# A Nanobody Against a Novosphingobium ABM Domain Protein

A lone histidine, able both to form hydrogen bonds and to offer a flat ring, marks the helical side of this site on the ABM domain-containing protein from Novosphingobium. Strands carrying a mixture of charged and nonpolar residues complete the surface.

Target sequence: MSFGFILDFTAKRGSADEMRSRLLDAVAMSRTEPGNLLCLLMEDPEDTHRFTIFEIYRDEKAIKAHQAAAYTKESAPIIHSLFAKPMEVTRLNTVNWPATKRVTFDEGAG

Starting nanobody: QVQLVESGGGLVQVGGSLRLSCVVSGSNFDFVLIGWYRQAPGKRREMVADILGEELPFYAGSVKGRFTISRDNAKKTSYLQMNNVKPEDTGVYYCRLSNRRSYWGQGTQVTVSS

Co-folded model of the target and the binder:
């Protein structure tokens, strides 16, 4: 059973562009992980400081590998420093995501 | 119904140590964000530490190197180990769980005395 996550971020005033850039880089790197099955960055059309990442991981090992990765440990504190308010996390289980399906993208560092 | 109960607060001398616990019931605990916040009288509640999973802790600059956040998923418990405490660490410490929304505990008082 794969895991879904919704991560909600709110940037400090004046930090929206930096947060967007940092999150784009984080998503690009997450997409290179074999256990990251889908990773999407989205923004709130009504609040330019709010961002949402939706992602799917294959299993617990995949989540732990992401958290232990050097680029994650380097980028996470920087992204955290840009928060206007605490990050929100929603943990979900997939209902019908195919066990071996992984979405790949042709843009950014793979 | 989600409940968070903090414990372990009390009086501690400057330079001393204290360990806070937060027990969570009524919610998933694995791979969610859990953290510790504090509020001194007349001040805003501020982040002290957050942890996502077991590998991604975050700390306020004022506590980095002195405090350690951890979690025990089997016990649905988060810990805040406070070492080398300072007078400015005095306040009510609140546990926060993020799962669809923020859930907060009632708080536990930490008082640092010389």
């Amino acid at each position: 059973m794969s895991f879904g996550f919704i991560l909600d971020f709110t940037a400090k005033r004046g930090s929206a562009d930096e947060m967007r850039s940092r999150l784009l880089d984080a998503v690009a790197m997450s997409r290179t992980e074999p256990g990251n099955l889908l990773c999407l960055l989205m923004e709130d059309p009504e609040d330019t400081h709010r961002f949402t990442i939706f992602e799917i991981y294959r299993d617990e090992k995949a989540i732990k590998a992401h958290q232990a990765a050097a680029y994650t440990k380097e980028s996470a504190p920087i992204i955290h420093s840009l928060f206007a308010k605490p990050m929100e996390v929603t943990r979900l289980n997939t209902v019908n995501w195919p066990a071996t399906k992984r979405v790949t993208f042709d843009e950014g560092a793979g | 119904q989600v409940q968070l109960v903090e414990s372990g607060g009390g009086l501690v001398q400057v330079g001393g140590s204290l360990r806070l616990s937060c027990v969570v019931s009524g919610s998933n605990f694995d791979f969610v964000l859990i953290g510790w916040y504090r509020q001194a009288p007349g001040k805003r509640r501020e982040m002290v530490a957050d942890i996502l999973g077991e590998e991604l802790p975050f700390y306020a600059g004022s506590v980095k190197g002195r405090f350690t956040i951890s979690r025990d998923n089997a016990k649905k418990t988060s810990y805040l180990q406070m070492n080398n405490v300072k007078p400015e660490d005095t306040g009510v410490y609140y546990c926060r769980l993020s799962n669809r929304r923020s859930y907060w505990g009632q708080g536990t008082q930490v008082t640092v005395s010389s």

All structures and binding outcomes here were predicted by computation, and none was measured. Numbering is sequential along each chain and follows no antibody scheme. Each candidate was made by swapping binder residues in the working design, the best so far, and was compared with it.

## 1. F31I, F58I and S98A

Together, F31I, F58I and S98A probably left binding about as tight. In CDR1, Ile31 kept the phenylalanine's contacts with target Phe5, Glu60 and Ile63, exchanging Lys64 for Arg91. In CDR2, Ile58 still lay against target Ala76, Pro77 and His80. In CDR3, Ala98 touched target Val89 but lost the serine's hydrogen bonds to that residue's backbone and to Glu88. Nonpolar replacements seemed tolerable, but the starting nanobody remained the working design.

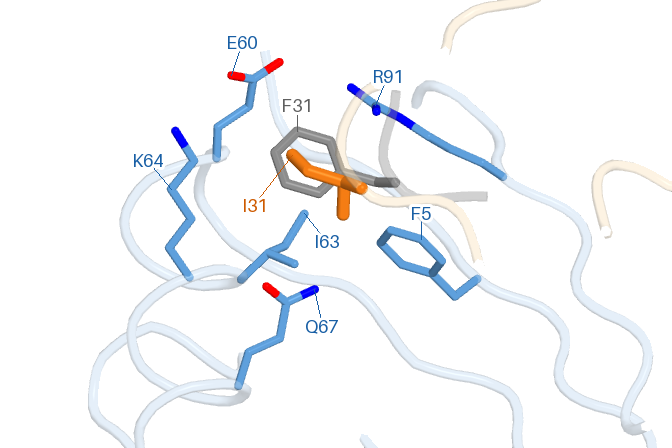
F31I is shown with target Phe5, Glu60, Ile63 and Lys64, with the old side chain gray, the new one orange and the target blue, as in all close-ups. Dashes in these pictures mark polar contacts in a single prediction; a bond that most other predictions lack is treated as absent in the text.

## 2. L33K and S102T

The pair L33K and S102T sharply reduced predicted binding, and no reliable pose emerged. Leu33 in CDR1 had covered target Met87 and Val89, while Ser102 in CDR3 had hydrogen-bonded to target Glu88. A charge on that nonpolar patch may have been costly.

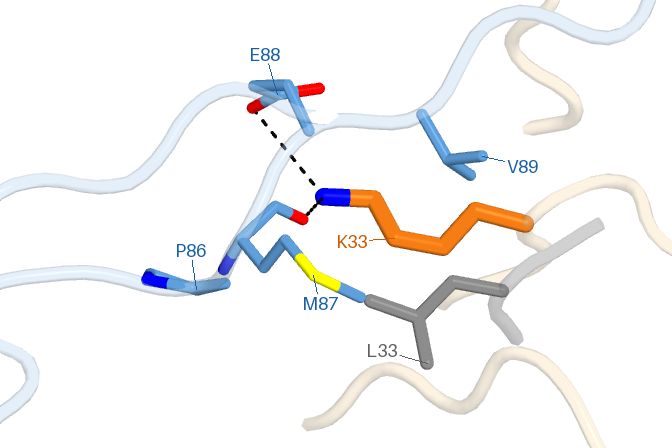
L33K is shown with target Pro86, Met87, Glu88 and Val89.

## 3. R96Y

With R96Y, the binder was expected to grip about as well. Tyrosine at this CDR3 position still met target Pro86, but gave up arginine's salt bridge with Glu88 and hydrogen bond to the Met87 backbone. Binder Ser98 took over that backbone bond, perhaps compensating. The swap was not kept.

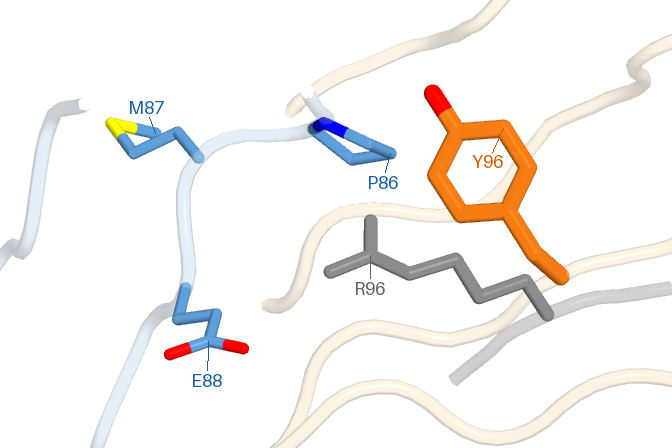
R96Y is shown with target Pro86, Met87 and Glu88.

## 4. F31K, D50F and R101S

In silico, F31K, D50F and R101S greatly lowered affinity. The swaps put a charge beside target Phe5 and Ile63, removed the hydrogen bond from Asp50 in CDR2 to target His80, and shortened a CDR3 residue that only grazed target Glu88. The complex was too uncertain to separate their effects.

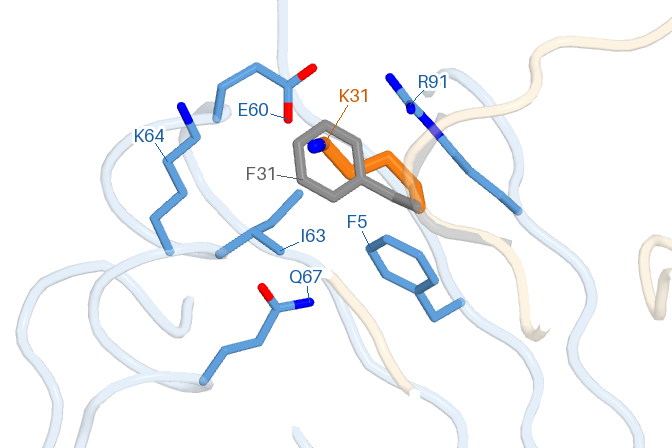
F31K is shown with target Phe5, Glu60, Ile63 and Lys64.

## 5. L52P, R100H and S102F

The candidate carrying L52P, R100H and S102F fell far below the working design in predicted binding, with no dependable placement. Arg100 in CDR3 had bonded through its backbone to target Val89 and Thr90. Proline might have distorted CDR2, or the new rings might have disturbed that CDR3 pairing.

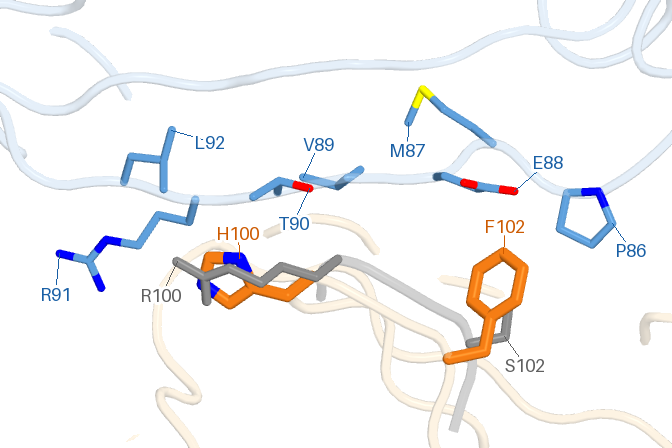
R100H and S102F are shown with the target stretch from Pro86 to Leu92.

## 6. S102D

S102D probably left the binder holding just as tightly. Unlike serine, aspartate made no lasting contact with target Glu88, as might be expected of two acids. Binder Arg96 and Ser98 also lost their bonds to Glu88, suggesting that this polar network contributed little overall. The working design stood.

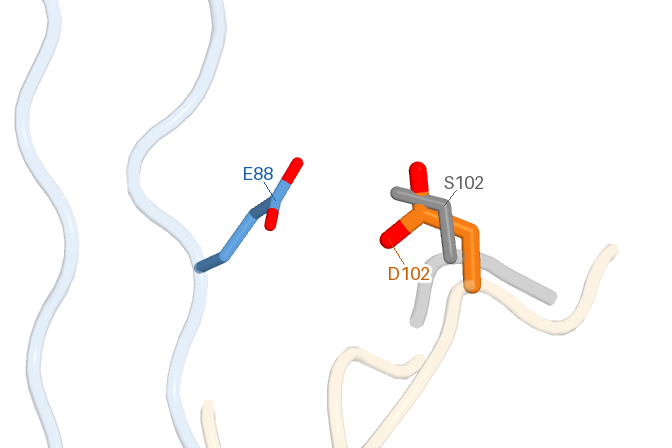
S102D is shown with target Glu88.

## 7. G53K and R100L

Combining G53K and R100L severely weakened modelled binding. Gly53 in CDR2 had only brushed target Gln67, and a long lysine may not have fitted there. Because Arg100 beside target Thr90 also changed, and the pose was unresolved, the cause stayed uncertain.

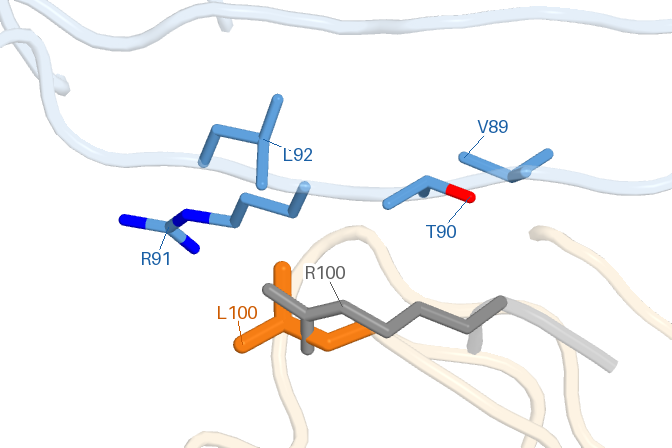
R100L is shown with target Val89, Thr90, Arg91 and Leu92.

## 8. F31R and L33A

With F31R and L33A, the predicted grip was worse. Arg31 reached target Phe3 and formed a salt bridge with Glu60, but also approached the like-charged Arg91. Ala33 lost target Met87 and scarcely reached Val89. Repulsion or lost nonpolar cover could have outweighed the new bridge.

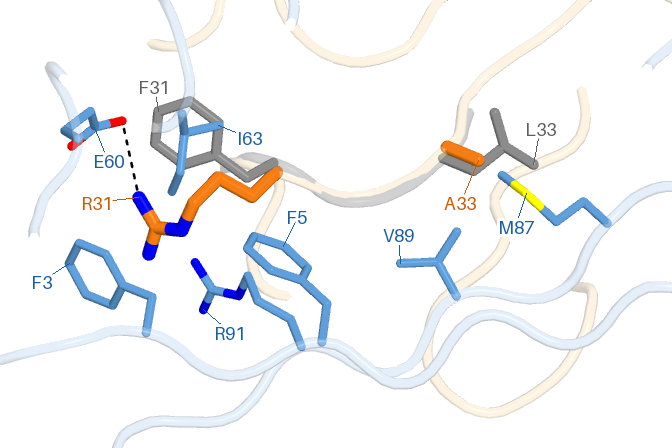
F31R and L33A are shown with target Phe3, Phe5, Glu60, Met87, Val89 and Arg91.

## 9. F31Y and N99F

F31Y and N99F lowered computed affinity. Tyr31 stayed against target Phe5 and Ile63, reached Phe3 and Arg91, and hydrogen-bonded to Glu60. Phe99 in CDR3, like the asparagine before it, only skimmed the target strand. These contacts did not explain the decline.

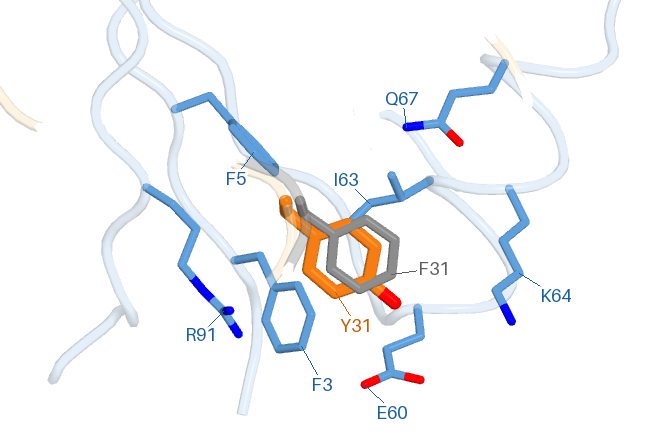
F31Y is shown with target Phe3, Phe5, Glu60, Ile63 and Arg91.

## 10. R100N

The R100N candidate matched the working design in predicted binding and was not adopted. Asparagine preserved both backbone hydrogen bonds, to target Val89 and Thr90, and still rested against Thr90. Arginine's charge therefore appeared unnecessary here.

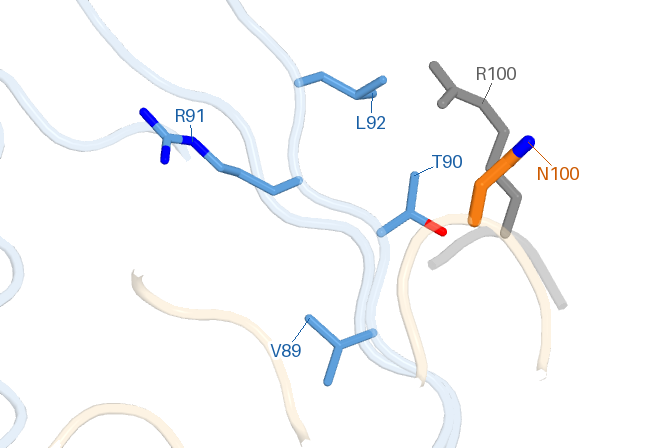
R100N is shown with target Val89, Thr90, Arg91 and Leu92.

## 11. S98Y

S98Y probably loosened binding. The ring lay across target Glu88 and Val89 in place of serine's hydrogen bonds. Elsewhere, binder Met47, Leu56 and Arg96 lost touch with target His80, Lys73 and Pro86, respectively, so tyrosine may have unsettled the wider fit.

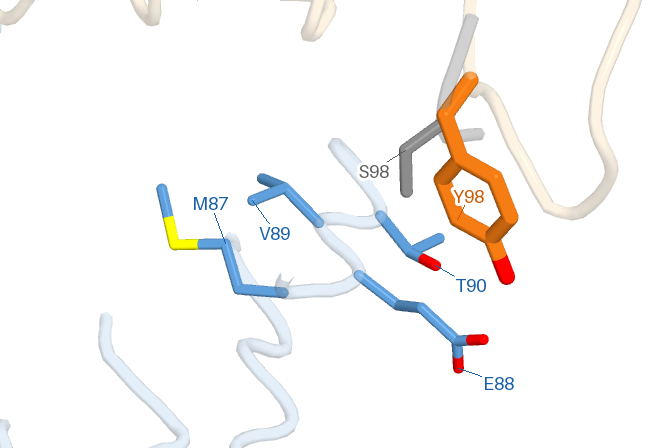
S98Y is shown with target Met87, Glu88, Val89 and Thr90.

## 12. F31W, G53R and F58G

Together, F31W, G53R and F58G cut predicted binding heavily, leaving no trustworthy pose. They added bulk near target Ile63 and Gln67 and removed the ring that had covered target Ala76, Pro77 and His80. Crowding and lost contact were both plausible causes.

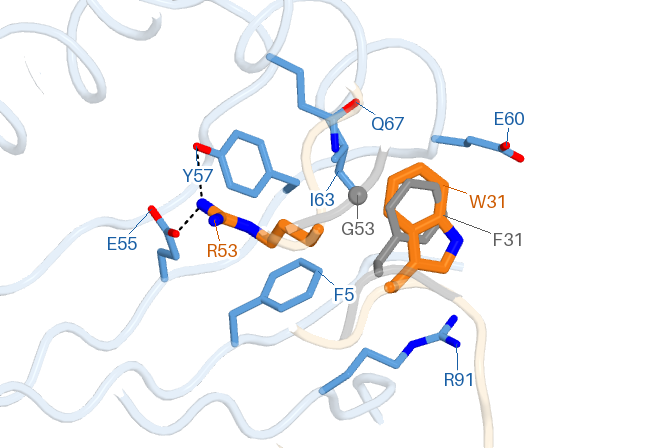
F31W and G53R are shown with target Phe5, Glu60, Ile63, Gln67 and Arg91.

## 13. R100P and R101L

With R100P and R101L, the binder was expected to hold less well. Pro100 still touched target Thr90, but both backbone hydrogen bonds vanished, and Leu101 made no sustained contact. Proline lacks an amide hydrogen and constrains the chain, which could account for the loss.

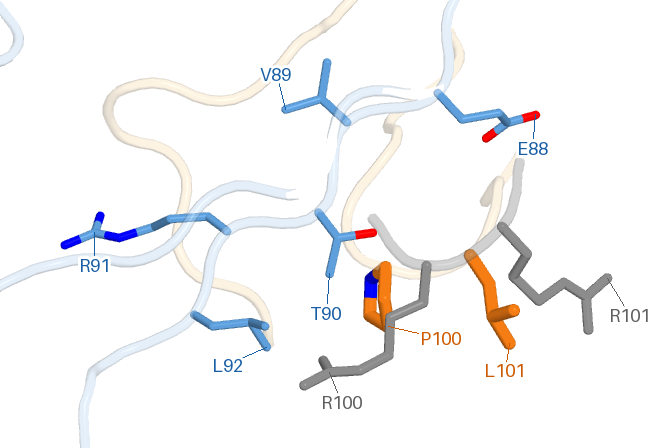
R100P and R101L are shown with the target stretch from Glu88 to Leu92.

## 14. L33K

In silico, L33K alone lowered affinity. Lysine traded leucine's nonpolar contacts for a salt bridge with target Glu88 and a hydrogen bond to the Met87 backbone. The pose shifted, drawing binder Tyr37 off target Pro86 and binder Met47 off target His80. The new polar bonds apparently did not repay the disruption.

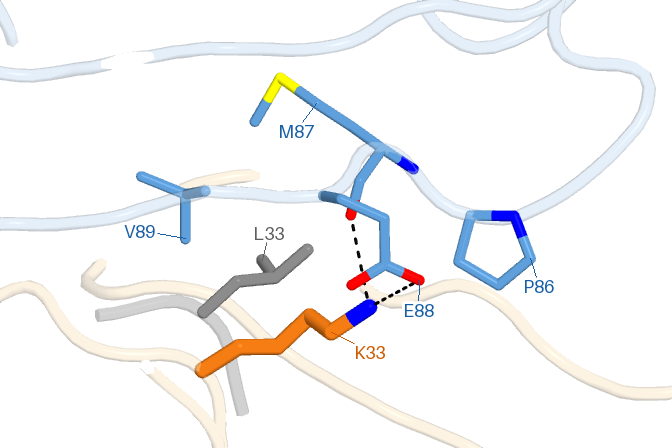
L33K is shown with target Pro86, Met87, Glu88 and Val89.

## 15. G53A

The G53A candidate outperformed the working design in predicted binding and replaced it. The added methyl group settled against target Gln67, which glycine had hardly reached. Binder Glu55 lost its contact with Gln67 and its salt bridge with target Lys73, and binder Leu33 left target Val89. Filling a small gap, or stiffening CDR2, may have been worth more.

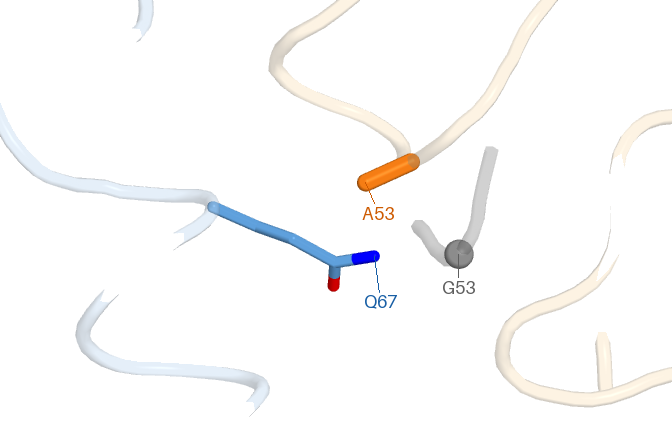
G53A is shown with target Gln67.

## 16. V32Q, S98W and S102D

Added to G53A, the swaps V32Q, S98W and S102D probably tightened binding, and all three were carried forward. Trp98 spread over target Glu88 and Val89, replacing serine's hydrogen bonds. Gln32 in CDR1 remained marginal near target Arg91, and Asp102 lost serine's bond to Glu88. The broad indole may have helped, but tyrosine had made similar contacts and fared worse, and no candidate isolated tryptophan.

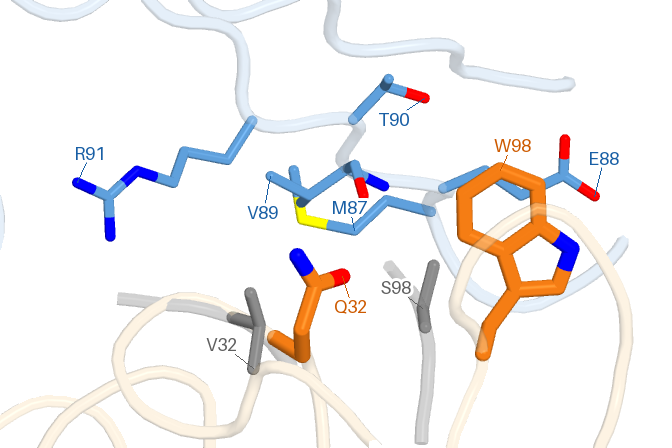
S98W and V32Q are shown with the target stretch from Met87 to Arg91.

## 17. N28E and F58Y

The pair N28E and F58Y boosted predicted binding further and was kept. In CDR1, Glu28 formed a salt bridge with target Arg91, which asparagine had only approached. Tyr58 retained target Pro77 and His80 but lost Ala76, while binder Asp50 drew into closer contact with His80. The charge pairing offered a plausible explanation, although neither swap was tried alone.

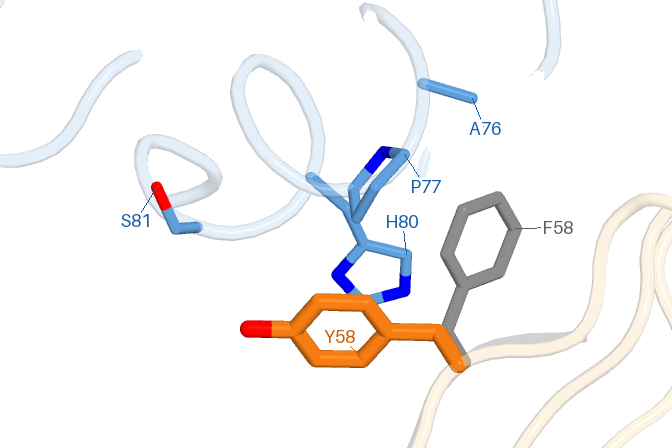
F58Y is shown with target Ala76, Pro77, His80 and Ser81.

## The final design and the target's preferences

The best design carried N28E, V32Q, G53A, F58Y, S98W and S102D. It was predicted to bind far better than the starting nanobody, with a confidently modelled interface.

Final nanobody: QVQLVESGGGLVQVGGSLRLSCVVSGSEFDFQLIGWYRQAPGKRREMVADILAEELPYYAGSVKGRFTISRDNAKKTSYLQMNNVKPEDTGVYYCRLWNRRDYWGQGTQVTVSS

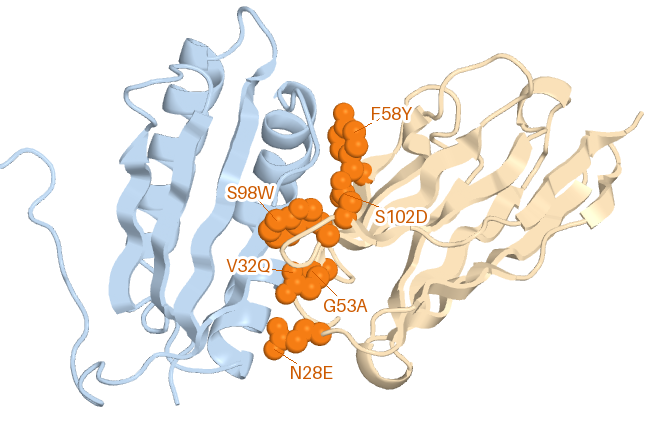
The final complex is shown with the target pale blue, the binder pale orange and the side chains that differ from the start as orange spheres.

Along the target's helices, the predictions favor a small alanine at binder position 53 against Gln67, and a ring or branched nonpolar group at 58 over Pro77 and His80. The best design also kept binder Asp50 bonded to target His80, and binder Leu56 against target Gln67, Thr72 and Lys73.

Toward the strands, they favor phenylalanine, or possibly isoleucine, at binder position 31 beside target Phe5 and Ile63, with leucine retained at 33. Position 100 appears to need a backbone free to hydrogen-bond near target Thr90. An acid at 28 facing target Arg91, and tryptophan at 98 over target Glu88 and Val89, were favored only in combination with other swaps.

The predictions argue against lysine at 33 and tyrosine at 98. Less firmly, since other swaps accompanied them, they disfavor positive charge at 31, long basic side chains at 53 and proline at 100. A new salt bridge or hydrogen bond did not reliably improve predicted binding when it replaced an existing nonpolar fit.